# Antibody Fv design against a DUF2188 domain-containing protein

The target is a DUF2188 domain-containing protein from Nonomuraea dietziae.

Target sequence: MAGQANSRDVVQRPDGSWAVTRPDGERALFTAETQAEAVKRASELLQRDGGGELRVHGTDGKVRDQRTIAPGNDPVPPKG

Starting Fv, with heavy (HC) and light (LC) chains each numbered sequentially: VH: EVQLQQSGAELVRPGALVKLSCKASGFTFTKAGMHWVKQRPEQGLEWIGWIEPEFGKTIYDPRFRGKASITADTSSNTAYLQLSSLTSEDAAVYYCATGGYDSDDRLSYWGQGTTLTVSA VL: DIQMTQSPSSLFASLGGKVTITCKASQDIKNELAWFQHKPGKGPRLLIHYASRLHPGIPSRFSGSGSGRDYSFSISNLEPEDIATYYCLQYLNYDTFGGGTKLEIK

Predicted complex (target, then binder):
């Protein structure tokens, strides 16, 4: 069974704010006034969770940018 | 330091209504969701629902729709769980929980719990 | 609705030993799974997130693994402080706890 890619989406809410969500998730994991703040936070969350895909949606809901985020340093050493 | 301080134990009658509180500190209250969880010894932990404090959006487990109402007051950094039409099945310990600064709903931080007793 | 089936419901183990607890999801939950320790009179404690990541401050004798629908949690070198009930939680879509596993240590 292949491993699962971690992913976070940055989407605009109807009120104009921006949210970080999981794929197909209804809950905002983090909300922000700007897309840039939401993107920064989504990147930090992905780094903590072992890296993955960041998808940034435009105001029309379409994915406009997608990046691969490398893992951040884990407090548990990778060797061992 | 993230802290969630819950209101004290409640003893209520069947059919009554109760409102439990959860005061948050040590993180930006409006930037993280707040969850409520019910714990009964034989049924374990049950997720009730969640609120986004800044905008007031709520999501509930279907089993708690009509029973639970979650609200937040951003001026006091406090989330609330209201339970209506109380029965013996509502007697439980209720927890609030949040991801705090992490904001990825890992439920890193929990309140101490509020015991609700329902008796005639 | 995503269902979580946790096994076993209870365990007895010896100090210094190792135990393994499993959770099976009704669908692929993409490693969006956490493990909690719950002791009476206290709020649950997050141990593992994203299936295998130790939460900061959690000893490495706690571990998690798995993917897709099948996940495992282990405690090695059991200590008296490990007497508790353990729960998995899926957080892909809504939140669903597993039924819990009560651990006793003799």
């Amino acid at each position: 069974m292949a491993g699962q890619a971690n992913s976070r989406d940055v989407v605009q809410r109807p009120d104009g704010s921006w949210a970080v969500t999981r794929p197909d998730g209804e809950r905002a994991l983090f909300t922000a006034e700007t897309q840039a703040e939401a993107v920064k936070r989504a990147s930090e969350l992905l780094q903590r969770d072992g890296g993955g895909e960041l998808r940034v949606h435009g105001t029309d809901g379409k994915v406009r940018d997608q990046r691969t985020i490398a893992p951040g340093n884990d407090p548990v050493p990778p060797k061992g | 330091e993230v802290q969630l301080q819950q209101s004290g134990a409640e003893l209520v009658r069947p059919g009554a209504l109760v409102k439990l509180s959860c005061k948050a500190s040590g993180f930006t209250f409006t930037k993280a969701g707040m969850h409520w969880v019910k714990q009964r010894p034989e049924q374990g932990l049950e997720w009730i629902g969640w609120i986004e404090p800044e905008f007031g959006k709520t999501i509930y487990d279907p089993r708690f729709r009509g029973k639970a109402s979650i609200t937040a007051d951003t001026s006091s950094n406090t989330a609330y769980l209201q339970l209506s039409s109380l029965t013996s099945e509502d007697a439980a310990v209720y927890y609030c929980a949040t991801g705090g600064y992490d904001s990825d709903d890992r439920l890193s931080y929990w309140g101490q719990g509020t015991t609700l007793t329902v008796s005639a | 609705d995503i269902q979580m089936t946790q096994s076993p419901s209870s365990l007895f183990a010896s100090l210094g030993g190792k135990v393994t607890i499993t959770c099976k999801a009704s669908q692929d939950i993409k490693n969006e799974l956490a493990w909690f320790q719950h002791k009476p009179g206290k709020g649950p404690r997050l141990l593992i997130h994203y299936a295998s990541r130790l939460h900061p401050g959690i000893p490495s004798r706690f571990s998690g693994s798995g993917s897709g629908r099948d996940y495992s949690f282990s405690i090695s070198n059991l200590e008296p402080e490990d007497i508790a009930t353990y729960y998995c939680l899926q957080y892909l879509n809504y939140d669903t706890f597993g039924g819990g596993t009560k651990l006793e240590i003799k």

All structures and outcomes here are computed predictions, and none has been verified by measurement.

## HC CDR2 and LC CDR1

Round 1 changes E to T at HC position 52, where the glutamate grazes target T31. The change renders the binder far less potent in predicted binding than the starting design, which remains the baseline. The variant cannot be placed reliably on the target, so it is only an inference that glutamate's charge or reach matters.

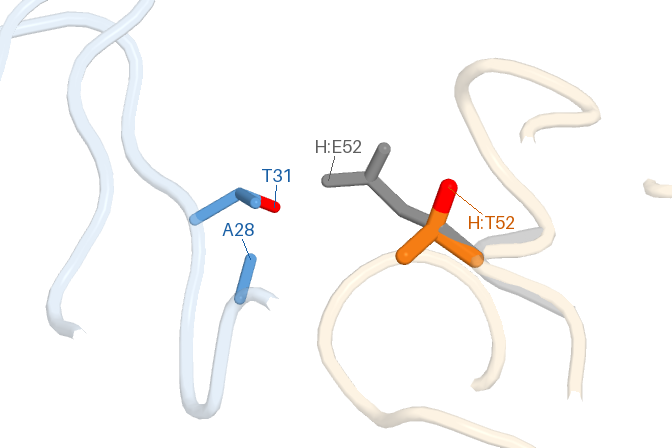
E to T at HC 52, overlaid on the earlier pose, with the old side chain gray, the new one orange and target A28 and T31 blue. Throughout, dashed lines are the polar contacts of just the one model drawn; a bond that most other predictions lack is treated as absent in the text.

Round 2 changes K to R at LC position 30, where the lysine rests against target Q4. Once this variant is adopted, the binder is predicted to bind about as before. The arginine only skims target Q4 and P23, suggesting that either long cation suits this spot. The baseline keeps lysine.

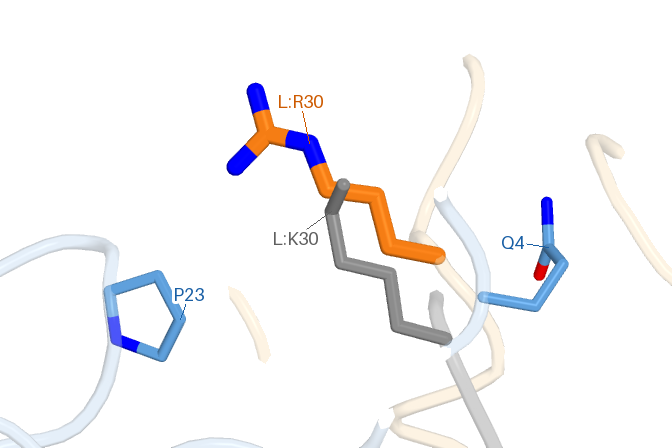
K to R at LC 30, with target Q4 and P23.

## HC CDR1 and its neighboring loops

Round 3 changes K to Y at HC position 31 and E to R at HC position 54. The lysine lightly touches target L29 through A32, and the glutamate grazes target T31. Once both are in the sequence, predicted affinity is higher, and the pair enters the baseline.

HC Y31 packs against target F30 and hydrogen-bonds to target E37, while its backbone pairs with that of target T31. HC R54 brushes target D15, S17 and E33. A ring beside phenylalanine and a cation near two acids are both plausible gains, but their contributions cannot be separated.

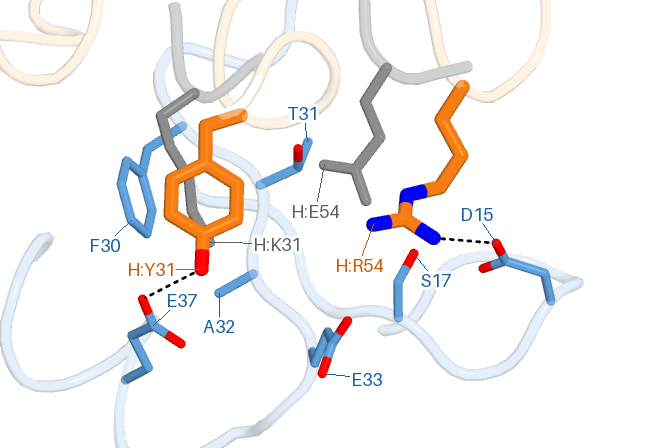
K to Y at HC 31 and E to R at HC 54, with target D15, S17, F30 through E33, and E37.

Round 4 changes Y to H at HC position 31 and D to Y at HC position 104, in CDR3. The original tyrosine engages target F30, T31 and E37, and the aspartate skims target R22, L29 and L45. The pair renders the binder neither more nor less potent in the model, and the baseline stays. HC H31 retains only the packing against target F30, while HC Y104 lies against target L45. Added hydrophobic contact may offset the lost hydrogen bonds.

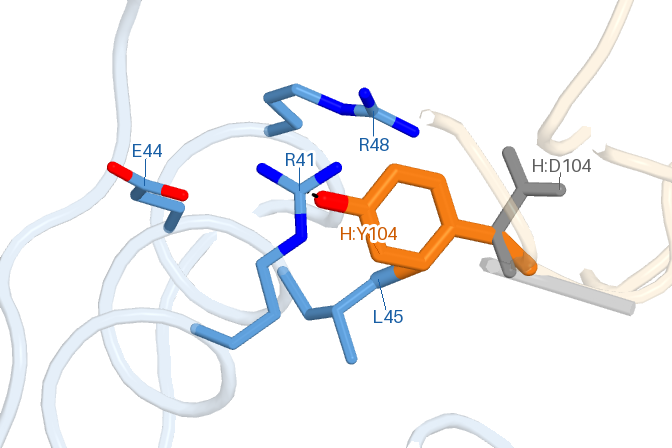
D to Y at HC 104, with target R41, E44, L45 and R48.

Round 5 changes Y to S at HC position 31 and W to E at HC position 50, in CDR2. The tyrosine contacts target F30, T31 and E37, and the tryptophan lies against target R27. With this variant adopted, the binder is expected to bind more loosely. HC S31 still meets target F30 but lacks both hydrogen bonds, and HC E50 packs and forms a salt bridge with target R27. The new ion pair apparently cannot make up for removing two aromatic side chains.

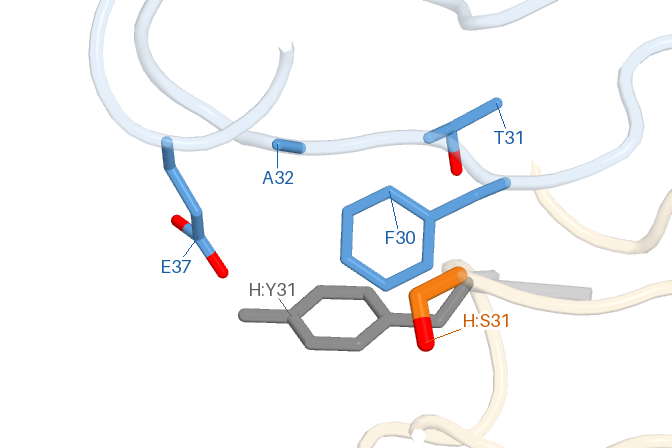
Y to S at HC 31, with target F30, T31, A32 and E37.

## Around HC CDR2

Round 6 changes E to K at HC position 52 and Y to D at LC position 94, in CDR3. In this baseline the glutamate forms a salt bridge with target R13, and the tyrosine's backbone hydrogen-bonds to target R27. Once both changes are in, predicted affinity is far lower. No dependable pose emerges. Repulsion between the lysine and target R13 is a likely factor, though the LC change may contribute.

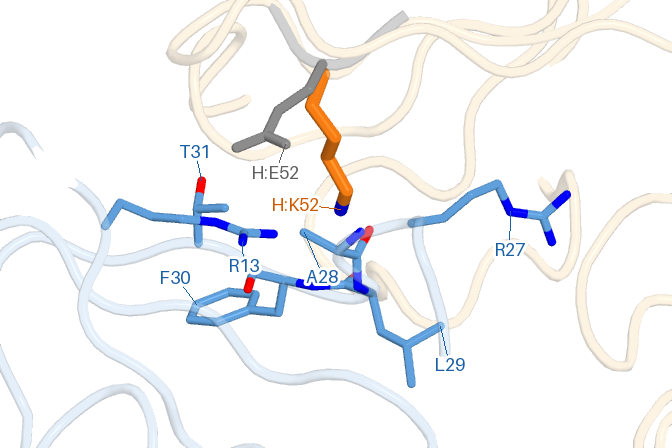
E to K at HC 52, overlaid on the earlier pose, with target R13 and R27 through T31.

Round 7 changes R to H at HC position 54 and I to Y at HC position 59. The arginine brushes target D15, S17 and E33, and the isoleucine packs against target E26 and R27. These changes render the binder far less potent in the prediction. Its placement is uncertain: the shorter, mostly neutral histidine may serve the nearby acids poorly, or the tyrosine may crowd its site.

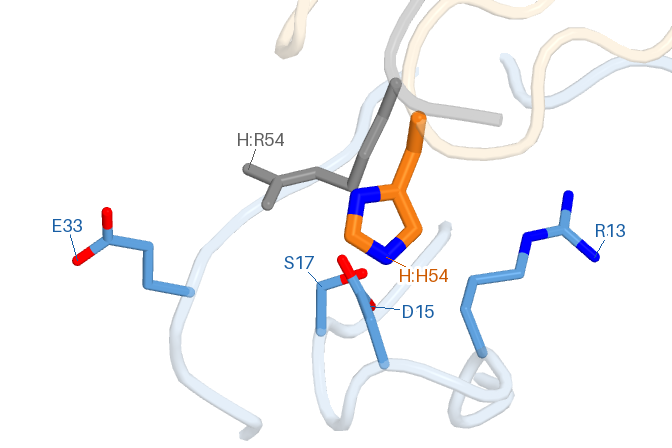
R to H at HC 54, overlaid on the earlier pose, with target R13, D15, S17 and E33.

Round 8 changes only R to F at HC position 54, replacing the arginine beside target D15, S17 and E33. Once this variant is adopted, the binder is predicted to bind far more loosely. There is no trustworthy pose to inspect, but the single change shows that the position matters despite its light contacts. A hydrophobic ring probably fits badly in this polar, acidic patch.

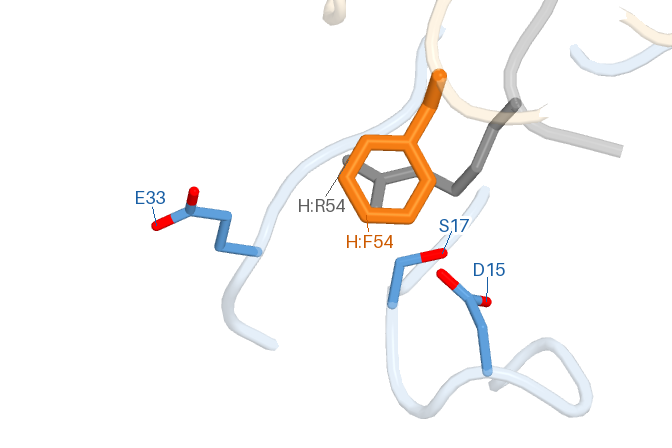
R to F at HC 54, with target D15, S17 and E33.

Round 9 changes E to Y at HC position 52 and S to M at HC position 103, in CDR3. The glutamate pairs with target R13, and the serine grazes target F30 and L45. With both in the sequence, computed affinity is far lower, and the binding geometry is unresolved. Methionine may share the blame, but each variant lacking HC E52 has fared very poorly, which points to a need for the acid.

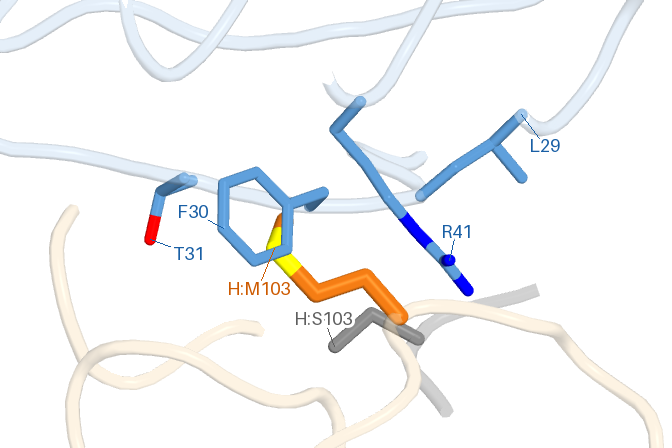
S to M at HC 103, overlaid on the earlier pose, with target L29, F30, T31 and R41.

## HC CDR3 near target R41

Round 10 changes Y to K at HC position 101, where the tyrosine lightly touches target F30 and R41. The change renders the binder more potent in the model and joins the baseline. The backbone of HC K101 hydrogen-bonds to target R41, and HC Y31 gains packing against target T31 and A32. A backbone bond does not require lysine, so the benefit may be indirect, perhaps through better seating of HC CDR1.

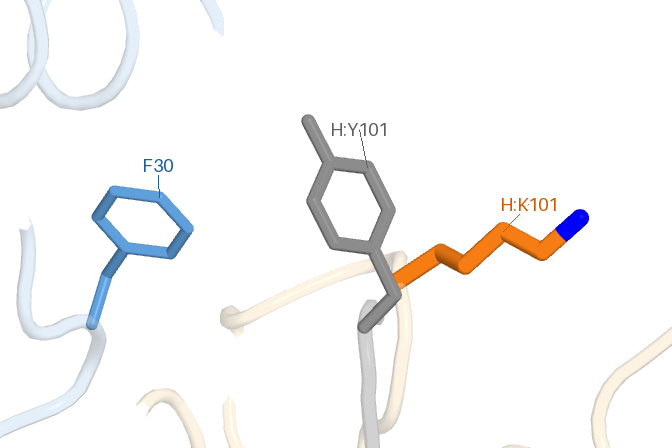
Y to K at HC 101, with target F30.

Round 11 changes G to P at HC position 100, where the glycine has no lasting contact with the target. Once this variant is adopted, the binder is expected to bind more loosely. The binder shifts, and the proline backbone hydrogen-bonds to target R41. HC S103 and D104 also gain hydrogen bonds, but LC Y50, R53 and Y94 lose contacts with target D49, R48 and R27, respectively. Proline's rigidity may reshape the loop at the LC's expense.

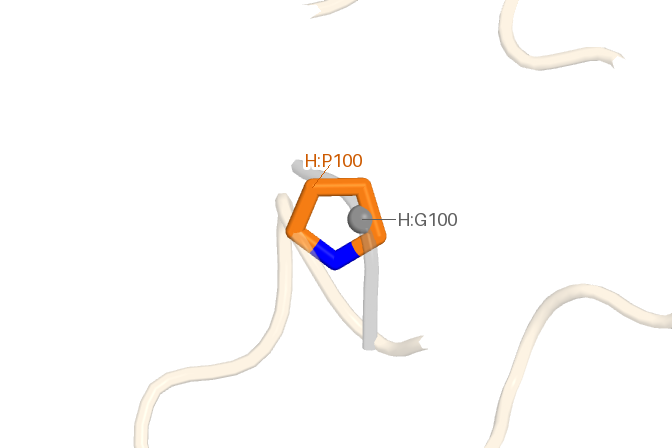
G to P at HC 100, with the old binder overlaid on the new pose and no target residue near enough to draw.

## The loops flanking HC CDR3

Round 12 changes T to R at HC position 30, in CDR1, and L to F at LC position 54, in CDR2. The threonine grazes target T31, and the leucine makes no consistent contact. Once both are in the sequence, predicted affinity is higher, and both carry forward into the baseline.

HC R30 forms a salt bridge with target E33 and hydrogen-bonds through its backbone to target T31, which also gains a bond from HC R54. LC F54 only skims target D74 and P75. The contacts suggest that the new arginine contributes more, but neither change is tested alone.

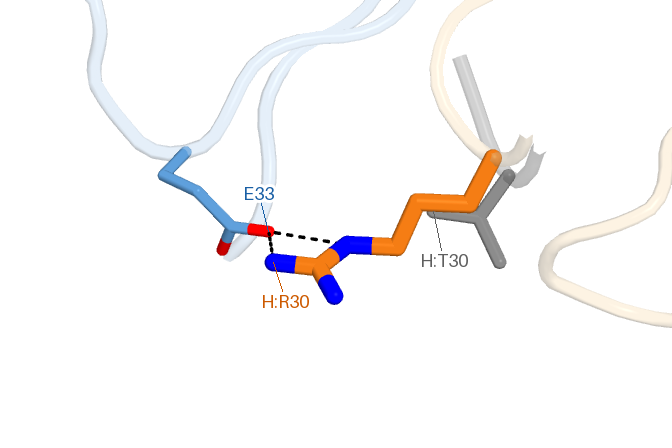
T to R at HC 30, with target E33.

Round 13 changes F back to L at LC position 54 and Y to K at LC position 94. The phenylalanine skims target D74 and P75, while the tyrosine hydrogen-bonds to target E26 and, through its backbone, to target R27. The pair renders the binder far less potent in predicted binding. Neither replacement holds a contact with the target. Losing the tyrosine's bonds is a plausible cause, consistent with round 6, although both rounds include a second change.

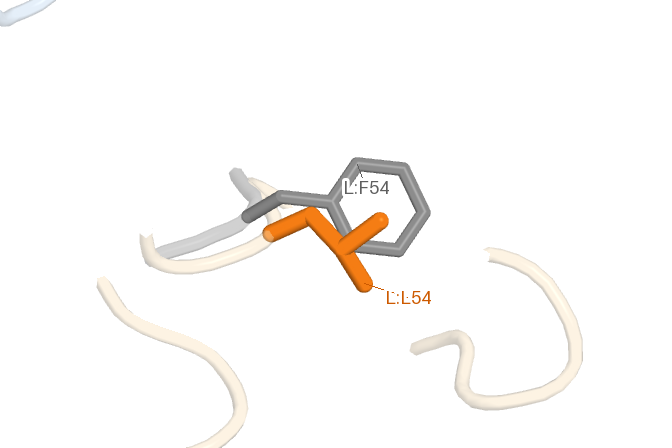
F to L at LC 54, with the old binder overlaid on the new pose and no target residue within drawing range.

Round 14 changes Y to F at HC position 31 and R to K at HC position 54. The tyrosine lies along target F30 through E33. The arginine now bridges target D15 and E33, packs against S17 and hydrogen-bonds to T31. With this variant adopted, the binder is predicted to bind far more loosely.

HC F31 loses the packing with target F30 and the backbone pairing with T31, HC K54 reaches only target D15, and HC R30 loses its backbone bond. Conservative as the swaps look, the tyrosine hydroxyl, arginine's capacity for several bonds at once, or both seem to sustain this network.

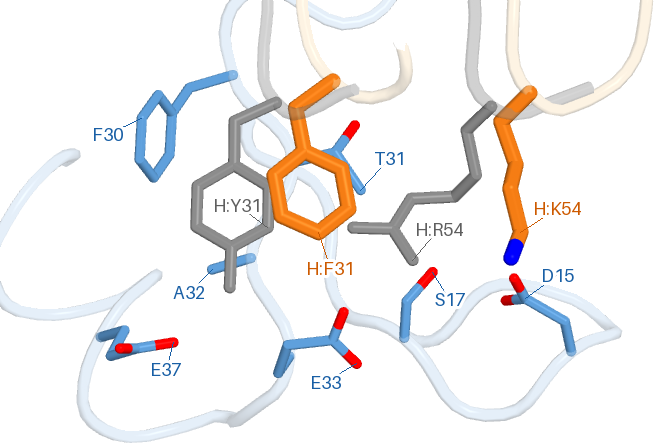
Y to F at HC 31 and R to K at HC 54, with target D15, S17, F30 through E33, and E37.

## Along the target helix bearing R41 and R48

Round 15 changes K back to Y at HC position 101, where the lysine now just brushes target R41. Once tyrosine is in the sequence, computed affinity is far lower. It packs against target K79 and bonds through its backbone to target R41, but HC R30 and Y31 lose their backbone bonds to target T31, and HC R30 loses its salt bridge. As in round 10, this position appears to act through HC CDR1.

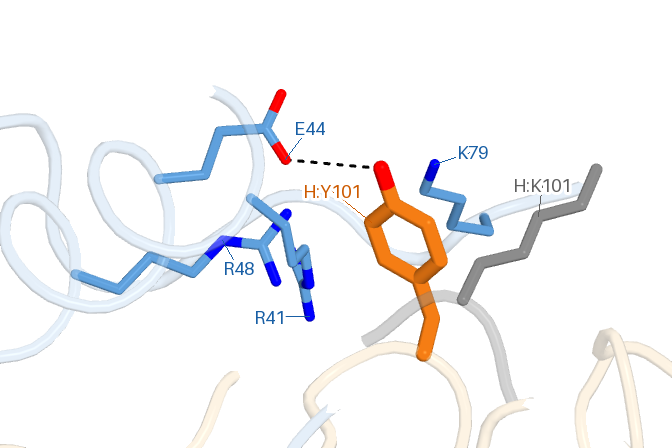
K to Y at HC 101, with target R41, E44, R48 and K79.

Round 16 changes G to P at HC position 100 and K to Y at HC position 101. The glycine has no persistent contact, and the lysine brushes target R41. Together they render the binder less potent in the model. In a shifted pose, the proline grazes target R41 and L45, and the tyrosine target L45 and R48. HC S103 gains contacts, while HC R54 loses its bonds to target D15 and T31. The penalty is smaller than for tyrosine alone, perhaps because proline repositions the loop.

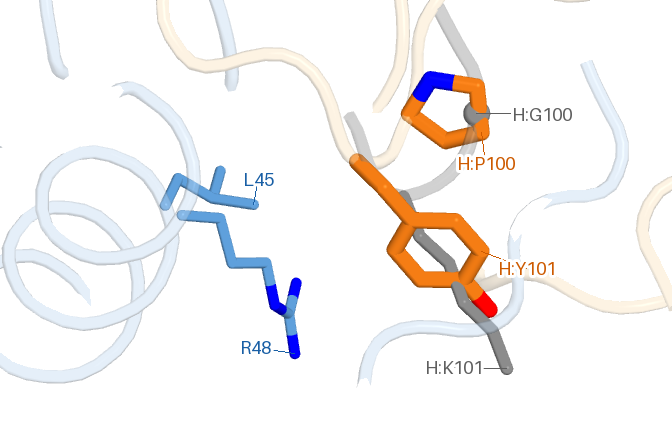
G to P at HC 100 and K to Y at HC 101, with the old binder overlaid on the new pose beside target L45 and R48.

Round 17 changes D to G at HC position 102, where the aspartate lightly touches target L45 and R48. Once this variant is adopted, the binder is expected to bind far more loosely. The glycine skims target R41, L45 and R48, while HC R30 and R54 lose hydrogen bonds to target T31. Local contacts do not explain so large a drop. A floppier loop or the loss of an acid near the target's arginines may be responsible.

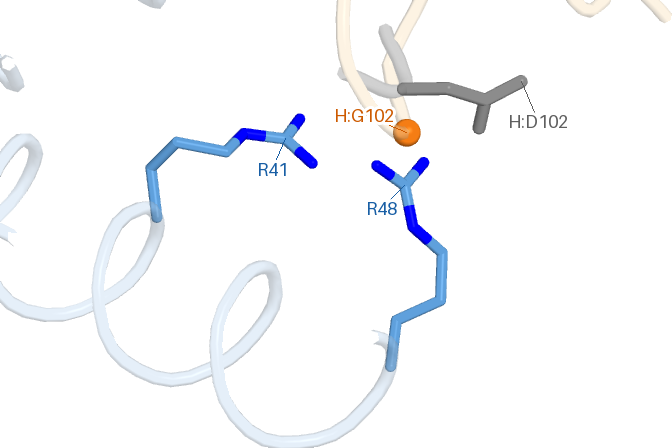
D to G at HC 102, with target R41 and R48.

Round 18 changes R to K at LC position 53, in CDR2, and L to Q at LC position 92, in CDR3. The arginine hydrogen-bonds to the backbones of target R48 and G72 and forms a salt bridge with D74, while the leucine grazes target R22. With both changes in, predicted affinity is lower. LC K53 merely brushes target R48, and LC Q92 still grazes target R22. The lost arginine network is the likelier cause, though it is not isolated.

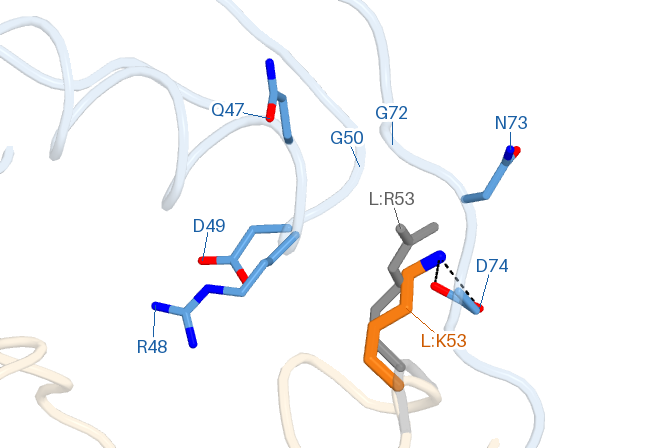
R to K at LC 53, with target Q47 through G50 and G72 through D74.

## The whole interface

The best design is the baseline from round 12, carrying HC R30, Y31, R54 and K101 and LC F54. It is predicted to bind far better than the start, with moderate confidence in the modelled interface.

Final sequence: VH: EVQLQQSGAELVRPGALVKLSCKASGFTFRYAGMHWVKQRPEQGLEWIGWIEPRFGKTIYDPRFRGKASITADTSSNTAYLQLSSLTSEDAAVYYCATGGKDSDDRLSYWGQGTTLTVSA VL: DIQMTQSPSSLFASLGGKVTITCKASQDIKNELAWFQHKPGKGPRLLIHYASRFHPGIPSRFSGSGSGRDYSFSISNLEPEDIATYYCLQYLNYDTFGGGTKLEIK

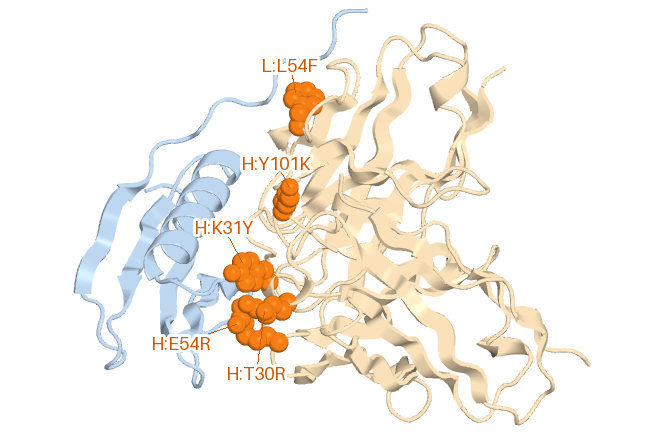
The final complex, with the target pale blue, the binder pale orange and side chains that differ from the start as orange spheres.

The predictions favor a binder that lays HC Y31 along target F30 through E33, with arginines at HC 30 and 54 to meet the acidic patch of target D15 and E33. They favor acids opposite the target's arginines: HC E52 for R13, LC D95 for R27, HC D105 for R22, and LC E32 for R8 and R22. Of these acids, only HC E52 is tested.

HC W50, HC I59 and LC Y94 supply packing and hydrogen bonds around target E26 and R27, while LC R53 links target R48, G72 and D74. In HC CDR3, the predictions favor G100, K101 and D102 despite their sparse direct contacts.

They disfavor replacing HC E52, and placing phenylalanine at HC 54, proline at HC 100, tyrosine at HC 101 or glycine at HC 102. Paired changes also argue against replacing LC Y94, or using lysine where an arginine makes several bonds. New contacts from HC CDR3 do not appear to pay when they cost the bonds to target T31 or the LC's hold on the target.